# Recognition of an Lrp/AsnC regulator by a minibinder

An arginine projecting from a helix distinguished this site on an Lrp/AsnC family transcriptional regulator from a Verrucomicrobiota bacterium. Nearby lay a hydrophobic patch and the edge of a β-strand.

Target sequence: MDSTDLKILALIQNDARVAHATVGERLGLTAPAVHARIKRLEREGIIRGYLTSIDPEAVNQNLLAFVRVTNNATGGAEEKFEAFIREESNILECHDISGEDSYLLKIRVDSPSSLRQLLARIRDFPGVERTVTSISLCTIKESGGPPLARESSAVEETETMIDRSERA

Starting 73-residue minibinder: NDDEVVFRARSREQTVALALRFMVILVDDDDDDDDDPEKVSVYVDGNNIYSTFSNGSRVVAEFDGNRARIFRA

Predicted complex (target, then binder):
């Protein structure tokens, strides 16, 4: 991973549909050189995929909740719970958070009724002792990707790391 | 059962509205009916709202300013 790769990642994180020629113009690379770097980043698993950002209100999934689940299960019962979580499309994220043996779930549903039904299914798992639900009233910021290098520093580093064969 | 819902809104009025909207989350699921149980009575005592639902569930909203905690009674 070099600073040119980081600049490419920043541009495609901002707009995955950006043309490789446009990326090349911005970075002083040929389009084939941009394409080759992106393909390598995909093969290496640095680019894990491409996702579409969808307005949840437009698809009637506007109720956002965060649920902490206290789970004292042992002996493999956690595997069944985690398998359920992986299969449930209304559960967008699940994190095993530090502290009191808790999962933190990010949930989107269409209504309080749907949330009740999902929580009831969660409560039915062995070892689930308590749920604490927080309803998101509004989203101030939501970012899907990790922070990447700042452009001004990366420009100076890019000039020292670009192979002559890649230059436009 | 120790389940609860917590939130804080910008005003007491908004907090009350949200509490009433989300109390149903804590009502027991009755597998014989696709519809949510209906709220059949509401009682206010100090900083608390007590609701009873058609399936017998009782839910309390406890307010502290513009914060609320909702739990099963």
């Amino acid at each position: 991973m070099d600073s040119t790769d980081l600049k490419i990642l920043a541009l495609i994180q901002n707009d995955a549909r950006v043309a490789h020629a446009t990326v090349g113009e911005r970075l002083g690379l040929t389009a084939p050189a941009v394409h080759a770097r992106i393909k390598r980043l995909e093969r290496e698993g640095i680019i894990r995929g491409y996702l579409t950002s969808i307005d949840p209100e437009a698809v009637n999934q506007n109720l956002l909740a965060f649920v902490r689940v206290t789970n004292n299960a042992t002996g493999g019962a956690e595997e069944k719970f985690e398998a359920f979580i992986r299969e449930e499309s209304n559960i967008l994220e699940c994190h095993d958070i530090s502290g009191e043996d808790s999962y933190l779930l990010k949930i989107r549903v269409d209504s309080p009724s749907s949330l009740r039904q999902l929580l009831a299914r969660i409560r039915d798992f062995p070892g689930v002792e308590r749920t604490v639900t927080s309803i998101s009233l509004c989203t101030i910021k939501e970012s899907g990707g990790p922070p990447l290098a700042r452009e001004s520093s990366a420009v100076e580093e890019t000039e020292t790391m670009i192979d002559r064969s890649e230059r436009a | 059962n120790d389940d609860e819902v917590v939130f804080r809104a910008r005003s007491r009025e908004q907090t009350v509205a949200l509490a009433l909207r989300f109390m149903v989350i804590l009502v027991d699921d009755d597998d014989d009916d696709d519809d949510d149980p209906e709220k059949v009575s509401v009682y206010v005592d100090g900083n608390n709202i007590y609701s009873t639902f058609s399936n017998g569930s009782r839910v309390v909203a406890e307010f502290d300013g513009n914060r609320a905690r909702i739990f099963r009674a």

Every structure and binding effect described here was predicted by computation, not measured.

Initially, the binder's first strand paired with target Thr131 and Thr133, its helix covered the patch, and its acidic loop met that arginine, Arg116. Each mutant was made from, and compared with, the best design so far, called the reference.

## The strand edge and its surroundings

With aspartate 2 to glutamate and aspartate 34 to tyrosine in the binder, binding was expected to stay level with the reference. Position 2 still touched target Arg130 but lost its backbone hydrogen bond there, while position 34 gained one to target Gln117. Neither substitution was kept.

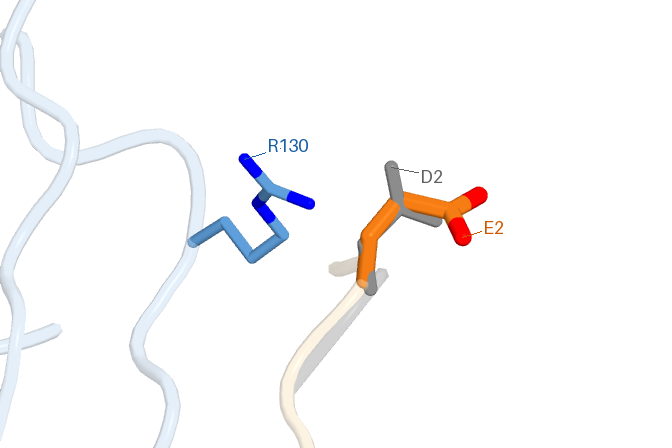
Aspartate 2 to glutamate beside target Arg130, with the old side chain gray, the new one orange and the target blue. Dashes in these pictures mark polar contacts in a single prediction; the text goes by what most predictions agree on, which may be fewer bonds.

Engineered into the reference, aspartate 2 to methionine, glutamate 4 to lysine, phenylalanine 22 to histidine and isoleucine 25 to tyrosine greatly loosened predicted binding. The mutant could not be placed reliably. Lysine may have repelled target Arg130, formerly a salt-bridge partner, while the helix substitutions may have disturbed packing around target Pro112 and Leu115.

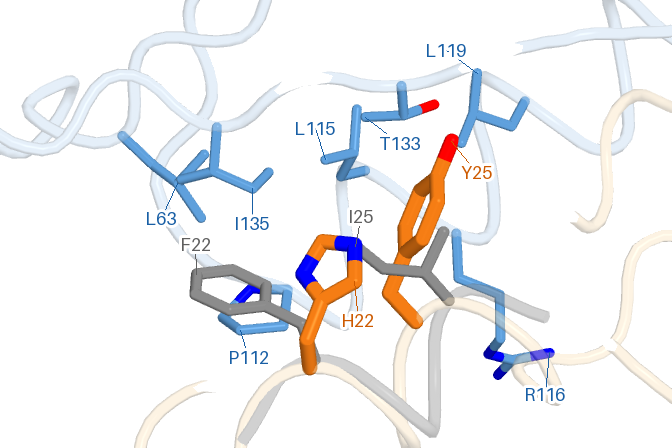
Isoleucine 25 to tyrosine and phenylalanine 22 to histidine, overlaid on the reference pose near target Pro112, Leu115 and Ile135.

For valine 6 to arginine with valine 24 to isoleucine, the predicted direction of binding was upward. Binder Arg6 gave up contact with target Ser134 but extended the backbone pairing to Ile135. The longer binder Ile24 reached target Arg116 as well as Pro112, and binder Phe22 exchanged target Leu63 for Leu137. Either substitution could have helped, and both entered the reference.

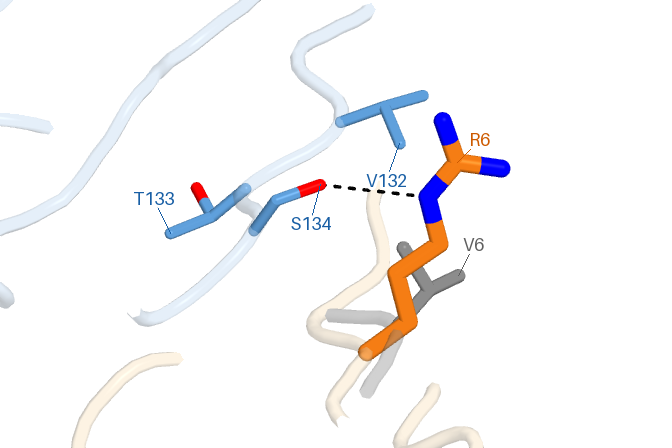
Valine 6 to arginine beside target Val132, Thr133 and Ser134.

## The hydrophobic patch and adjoining strand

The mutant carrying arginine 8 to histidine and phenylalanine 22 to valine was predicted to bind far less tightly than the reference. No dependable complex emerged. Binder Arg8 had only grazed target Leu137, whereas the phenyl ring had covered target Pro112, Ile135 and Leu137, a span probably beyond valine's reach.

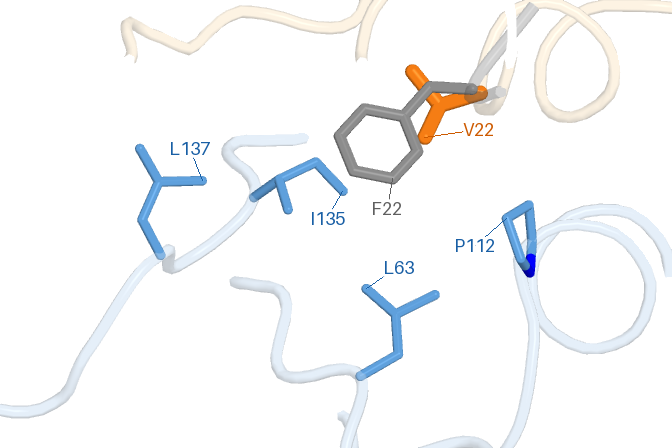
Phenylalanine 22 to valine among target Leu63, Pro112, Ile135 and Leu137.

Phenylalanine 22 to leucine with aspartate 34 to tyrosine was strongly unfavorable for modelled binding, leaving the binder's position uncertain. Tyrosine at 34 had been tolerated earlier, so suspicion fell on leucine, which is hydrophobic but lacks a ring's broad, flat face.

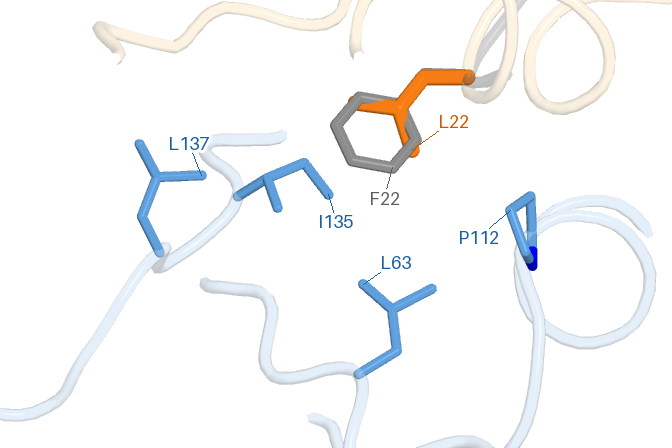
Phenylalanine 22 to leucine among target Leu63, Pro112, Ile135 and Leu137.

After aspartate 2 to leucine and leucine 26 to phenylalanine, computed binding deteriorated sharply, with no trustworthy arrangement of the chains. Binder Asp2 had rested against target Arg130 and binder Leu26 had lacked a steady partner, so the contacts did little to explain the loss.

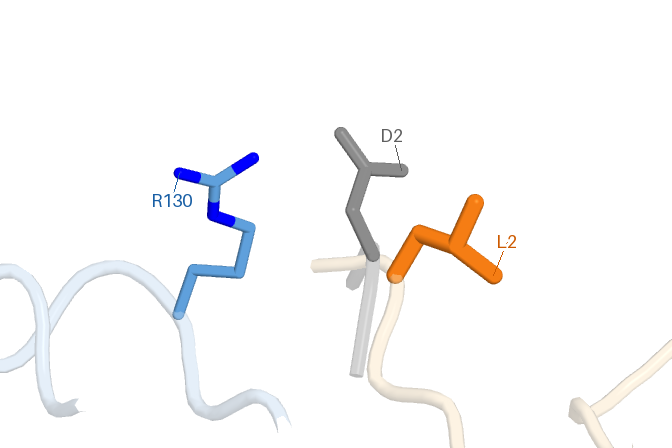
Aspartate 2 to leucine beside target Arg130.

With arginine 21 to glutamate and phenylalanine 22 to tyrosine, binding was expected to increase. Position 21 stayed against target Pro112, while binder Tyr22 kept the ring's contacts and regained target Leu63. Fuller coverage of the patch was a plausible cause, though the charge reversal was not tested separately. Both were carried forward.

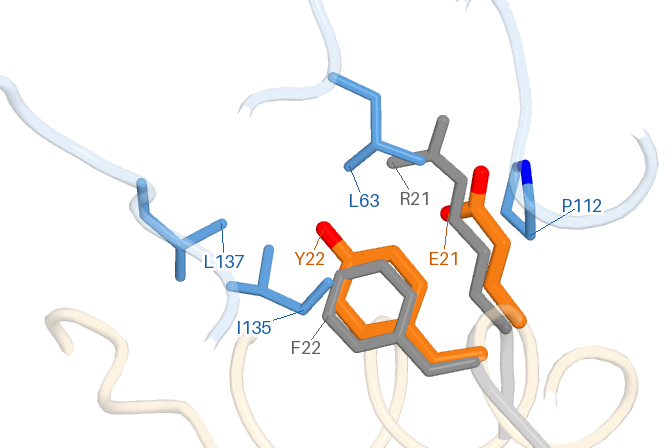
Phenylalanine 22 to tyrosine and arginine 21 to glutamate near target Leu63, Pro112, Ile135 and Leu137.

Introduced into this reference, glutamate 4 to aspartate and tyrosine 22 to lysine greatly loosened predicted binding, and no credible placement remained. Lysine would have brought charge into the nonpolar patch, and the shorter aspartate may have weakened the strand pairing or the salt bridge to target Arg130.

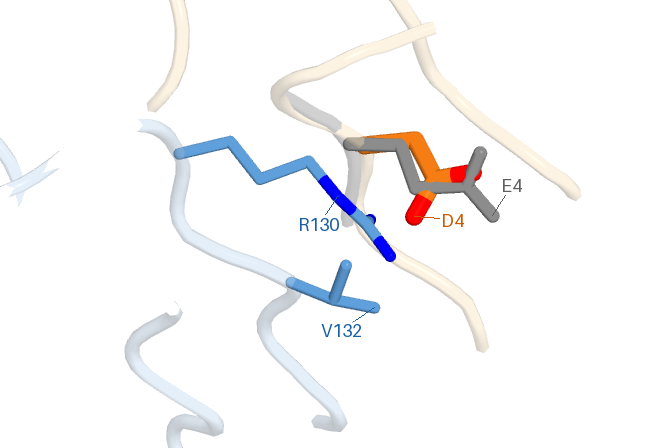
Glutamate 4 to aspartate beside target Arg130 and Val132.

For valine 5 to asparagine with tyrosine 22 to isoleucine, computed binding moved steeply downward, and the interface became uncertain. Binder Val5 had lain against target Thr133 and Ile135. Asparagine is more polar and less suited to strands, which may have compounded the loss of the aromatic ring.

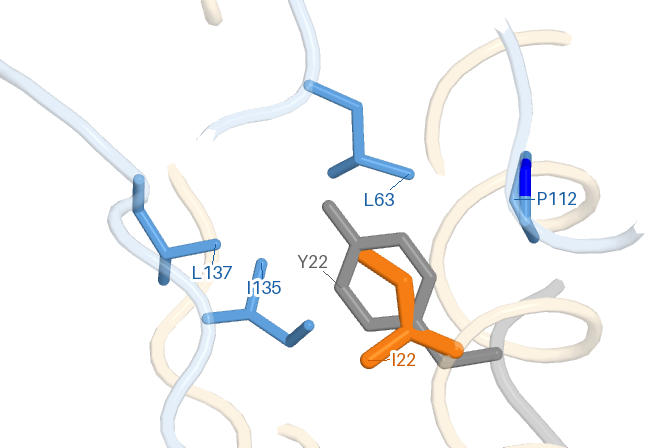
Tyrosine 22 to isoleucine among target Leu63, Pro112, Ile135 and Leu137.

## The binder's loops and the target's arginines

The mutant with aspartate 2 to glutamate and aspartate 3 to glutamate was predicted to bind less tightly. Both salt bridges survived, and the binder's first two residues found new backbone partners on the target. Binder Glu3, however, lost aspartate's hydrogen bonds to target Thr131, suggesting that the shorter acid better served target Arg123 and Thr131 at once.

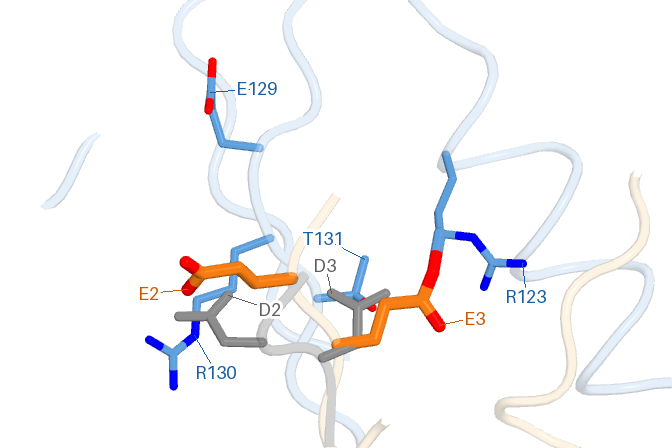
Aspartates 2 and 3 to glutamate near target Arg123, Glu129, Arg130 and Thr131.

Aspartate 34 to leucine with arginine 72 to lysine was neutral for predicted binding, and neither was retained. Binder Leu34 only brushed target Arg116 and Gln117. Lysine removed a close approach of like charges at target Arg123, without evident net benefit.

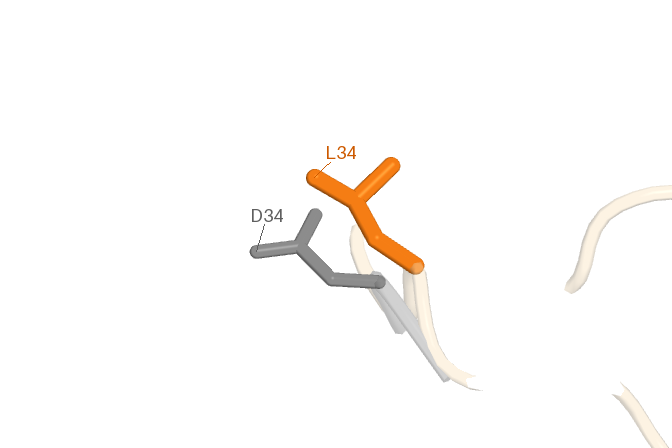
Aspartate 34 to leucine, with no target residue near enough to draw.

After aspartate 2 to glycine, aspartate 29 to valine and aspartate 34 to proline, modelled binding improved. Binder Val29 traded a salt bridge to target Arg116 for packing against Arg116, Gln117 and Ala120, and the backbone of binder Pro34 hydrogen-bonded to target Arg116 and Gln117. Positions 2 and 4 lost their salt bridges to target Arg130, so close fit apparently outweighed exposed charge pairs. All three substitutions joined the reference.

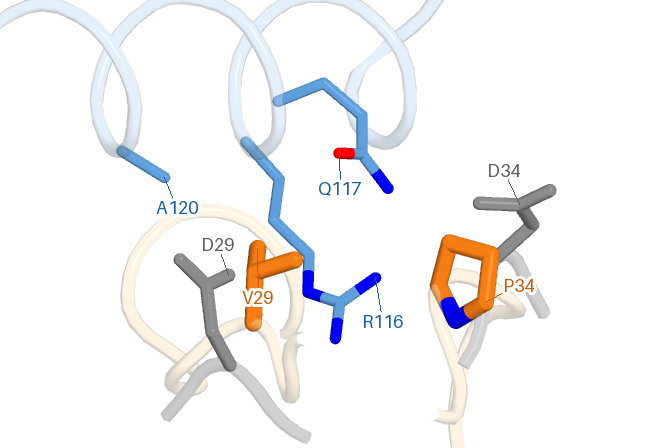
Aspartate 29 to valine and aspartate 34 to proline beside target Arg116, Gln117 and Ala120.

With aspartate 28 to proline, serine 57 to alanine and asparagine 66 to leucine, binding was expected to decrease greatly. The complex could not be modelled with confidence. Only position 28 had steadily engaged the target, through a backbone hydrogen bond to Arg116, and the contacts left the cause open.

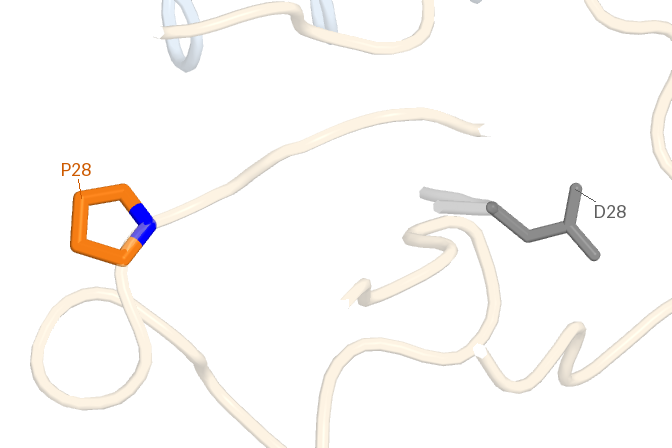
Aspartate 28 to proline, overlaid on the reference pose, with no target residue near enough to draw.

Built into the reference, aspartate 35 to glutamate and aspartate 36 to proline loosened predicted binding. Binder Asp36 had hydrogen-bonded to target Ser113 and formed a salt bridge with Arg116, and proline did neither. Binder residues 24, 27 and 28 also lost hold of Arg116, suggesting that the aspartate had helped position it.

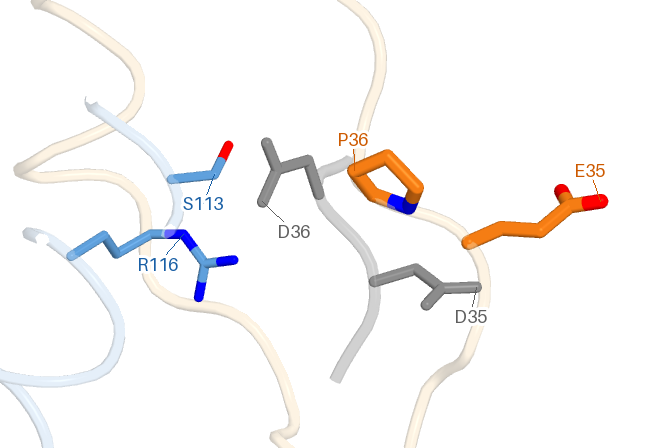
Aspartate 36 to proline and aspartate 35 to glutamate near target Ser113 and Arg116.

## Across the strand, helix and loop

For glycine 2 to glutamate, arginine 8 to tyrosine, valine 29 to alanine and aspartate 35 to glutamine, the predicted direction was steeply downward. The small alanine merely skimmed the target helix where valine had nestled. Binder Val5 and Arg6 lost their contacts with target Ile135, as did binder Glu21 with target Pro112. Gains elsewhere, including a restored salt bridge from binder Glu4 to target Arg130, evidently did not compensate.

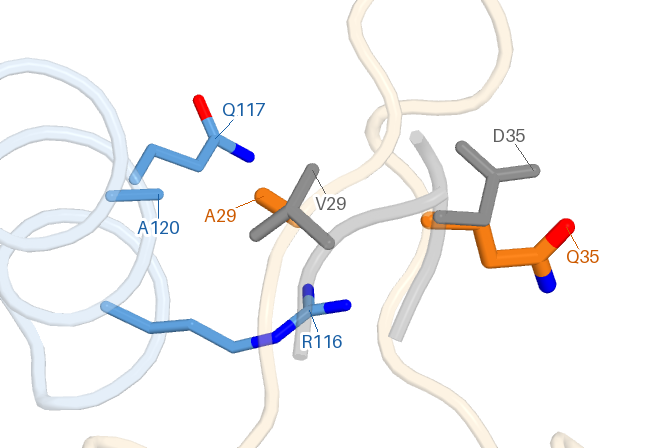
Valine 29 to alanine and aspartate 35 to glutamine near target Arg116, Gln117 and Ala120.

The mutant combining arginine 6 to tryptophan, glutamate 21 to proline, tyrosine 22 to histidine and valine 29 to phenylalanine was predicted to bind far less tightly. Its orientation was unresolved. Proline may have disrupted the binder's helix, histidine may have covered the patch poorly, or the added rings may have crowded the interface.

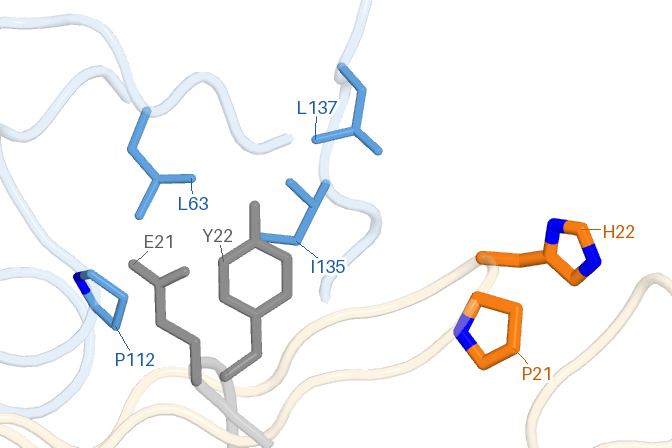
Tyrosine 22 to histidine and glutamate 21 to proline, overlaid on the reference pose near target Leu63, Pro112, Ile135 and Leu137.

Together, aspartate 3 to histidine, phenylalanine 7 to tryptophan and isoleucine 24 to methionine were strongly unfavorable for computed binding, yielding no reliable complex. Removing the carboxylate that linked target Arg123 and Thr131 was a plausible cause, although altered packing at positions 7 and 24 could have contributed.

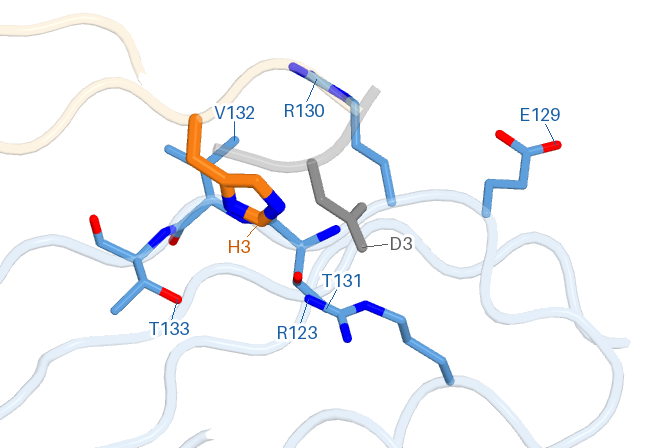
Aspartate 3 to histidine, overlaid on the reference pose near target Arg123, Arg130 and Thr131.

After aspartate 28 to proline, tyrosine 43 to arginine, valine 44 to leucine and isoleucine 49 to leucine, predicted binding improved, and all were kept. Binder Pro28 preserved the backbone hydrogen bond to target Arg116, and the others had no lasting target contact, so the contacts did not explain the gain. The earlier loss with this proline probably depended on its companion substitutions.

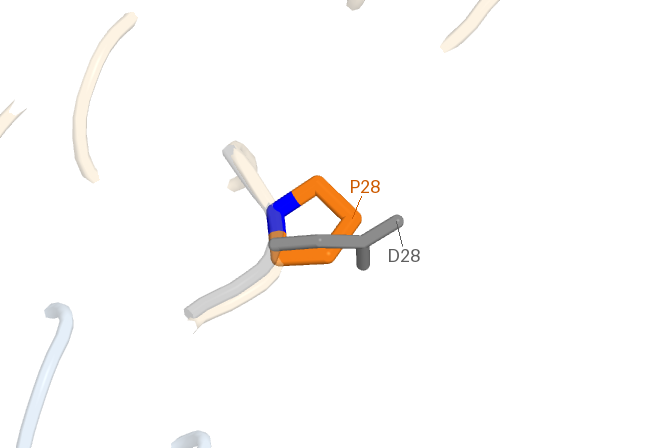
Aspartate 28 to proline, with no target residue near enough to draw.

## The whole interface

That mutant was the best design overall, with a confidently modelled interface and predicted binding far better than at the start.

Final sequence: NGDEVRFRARSREQTVALALEYMIILVPVDDDDPDDPEKVSVRLDGNNLYSTFSNGSRVVAEFDGNRARIFRA

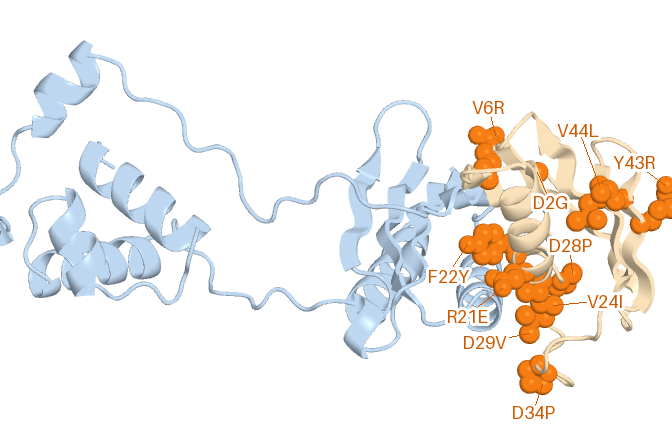
The final complex, with the target pale blue, the binder pale orange and side chains that differ from the start as orange spheres.

The predictions favored a binder strand whose residues 4 and 6 paired with the target backbone from Thr131 to Ile135, with valine between them and aspartate at 3 linking target Arg123 and Thr131. Over the hydrophobic patch they favored tyrosine or phenylalanine at binder position 22, supported by aliphatic residues at 18, 24 and 25. Around target Arg116 they favored a loop offering backbone hydrogen bonds, with valine at 29 and aspartate at 36.

They argued against aliphatic residues, histidine or lysine at 22, against replacing binder Asp3 or Asp36, and against shrinking binder Val29, whereas salt bridges to target Arg130 appeared dispensable. Because every mutant combined substitutions, each of these preferences remained an inference.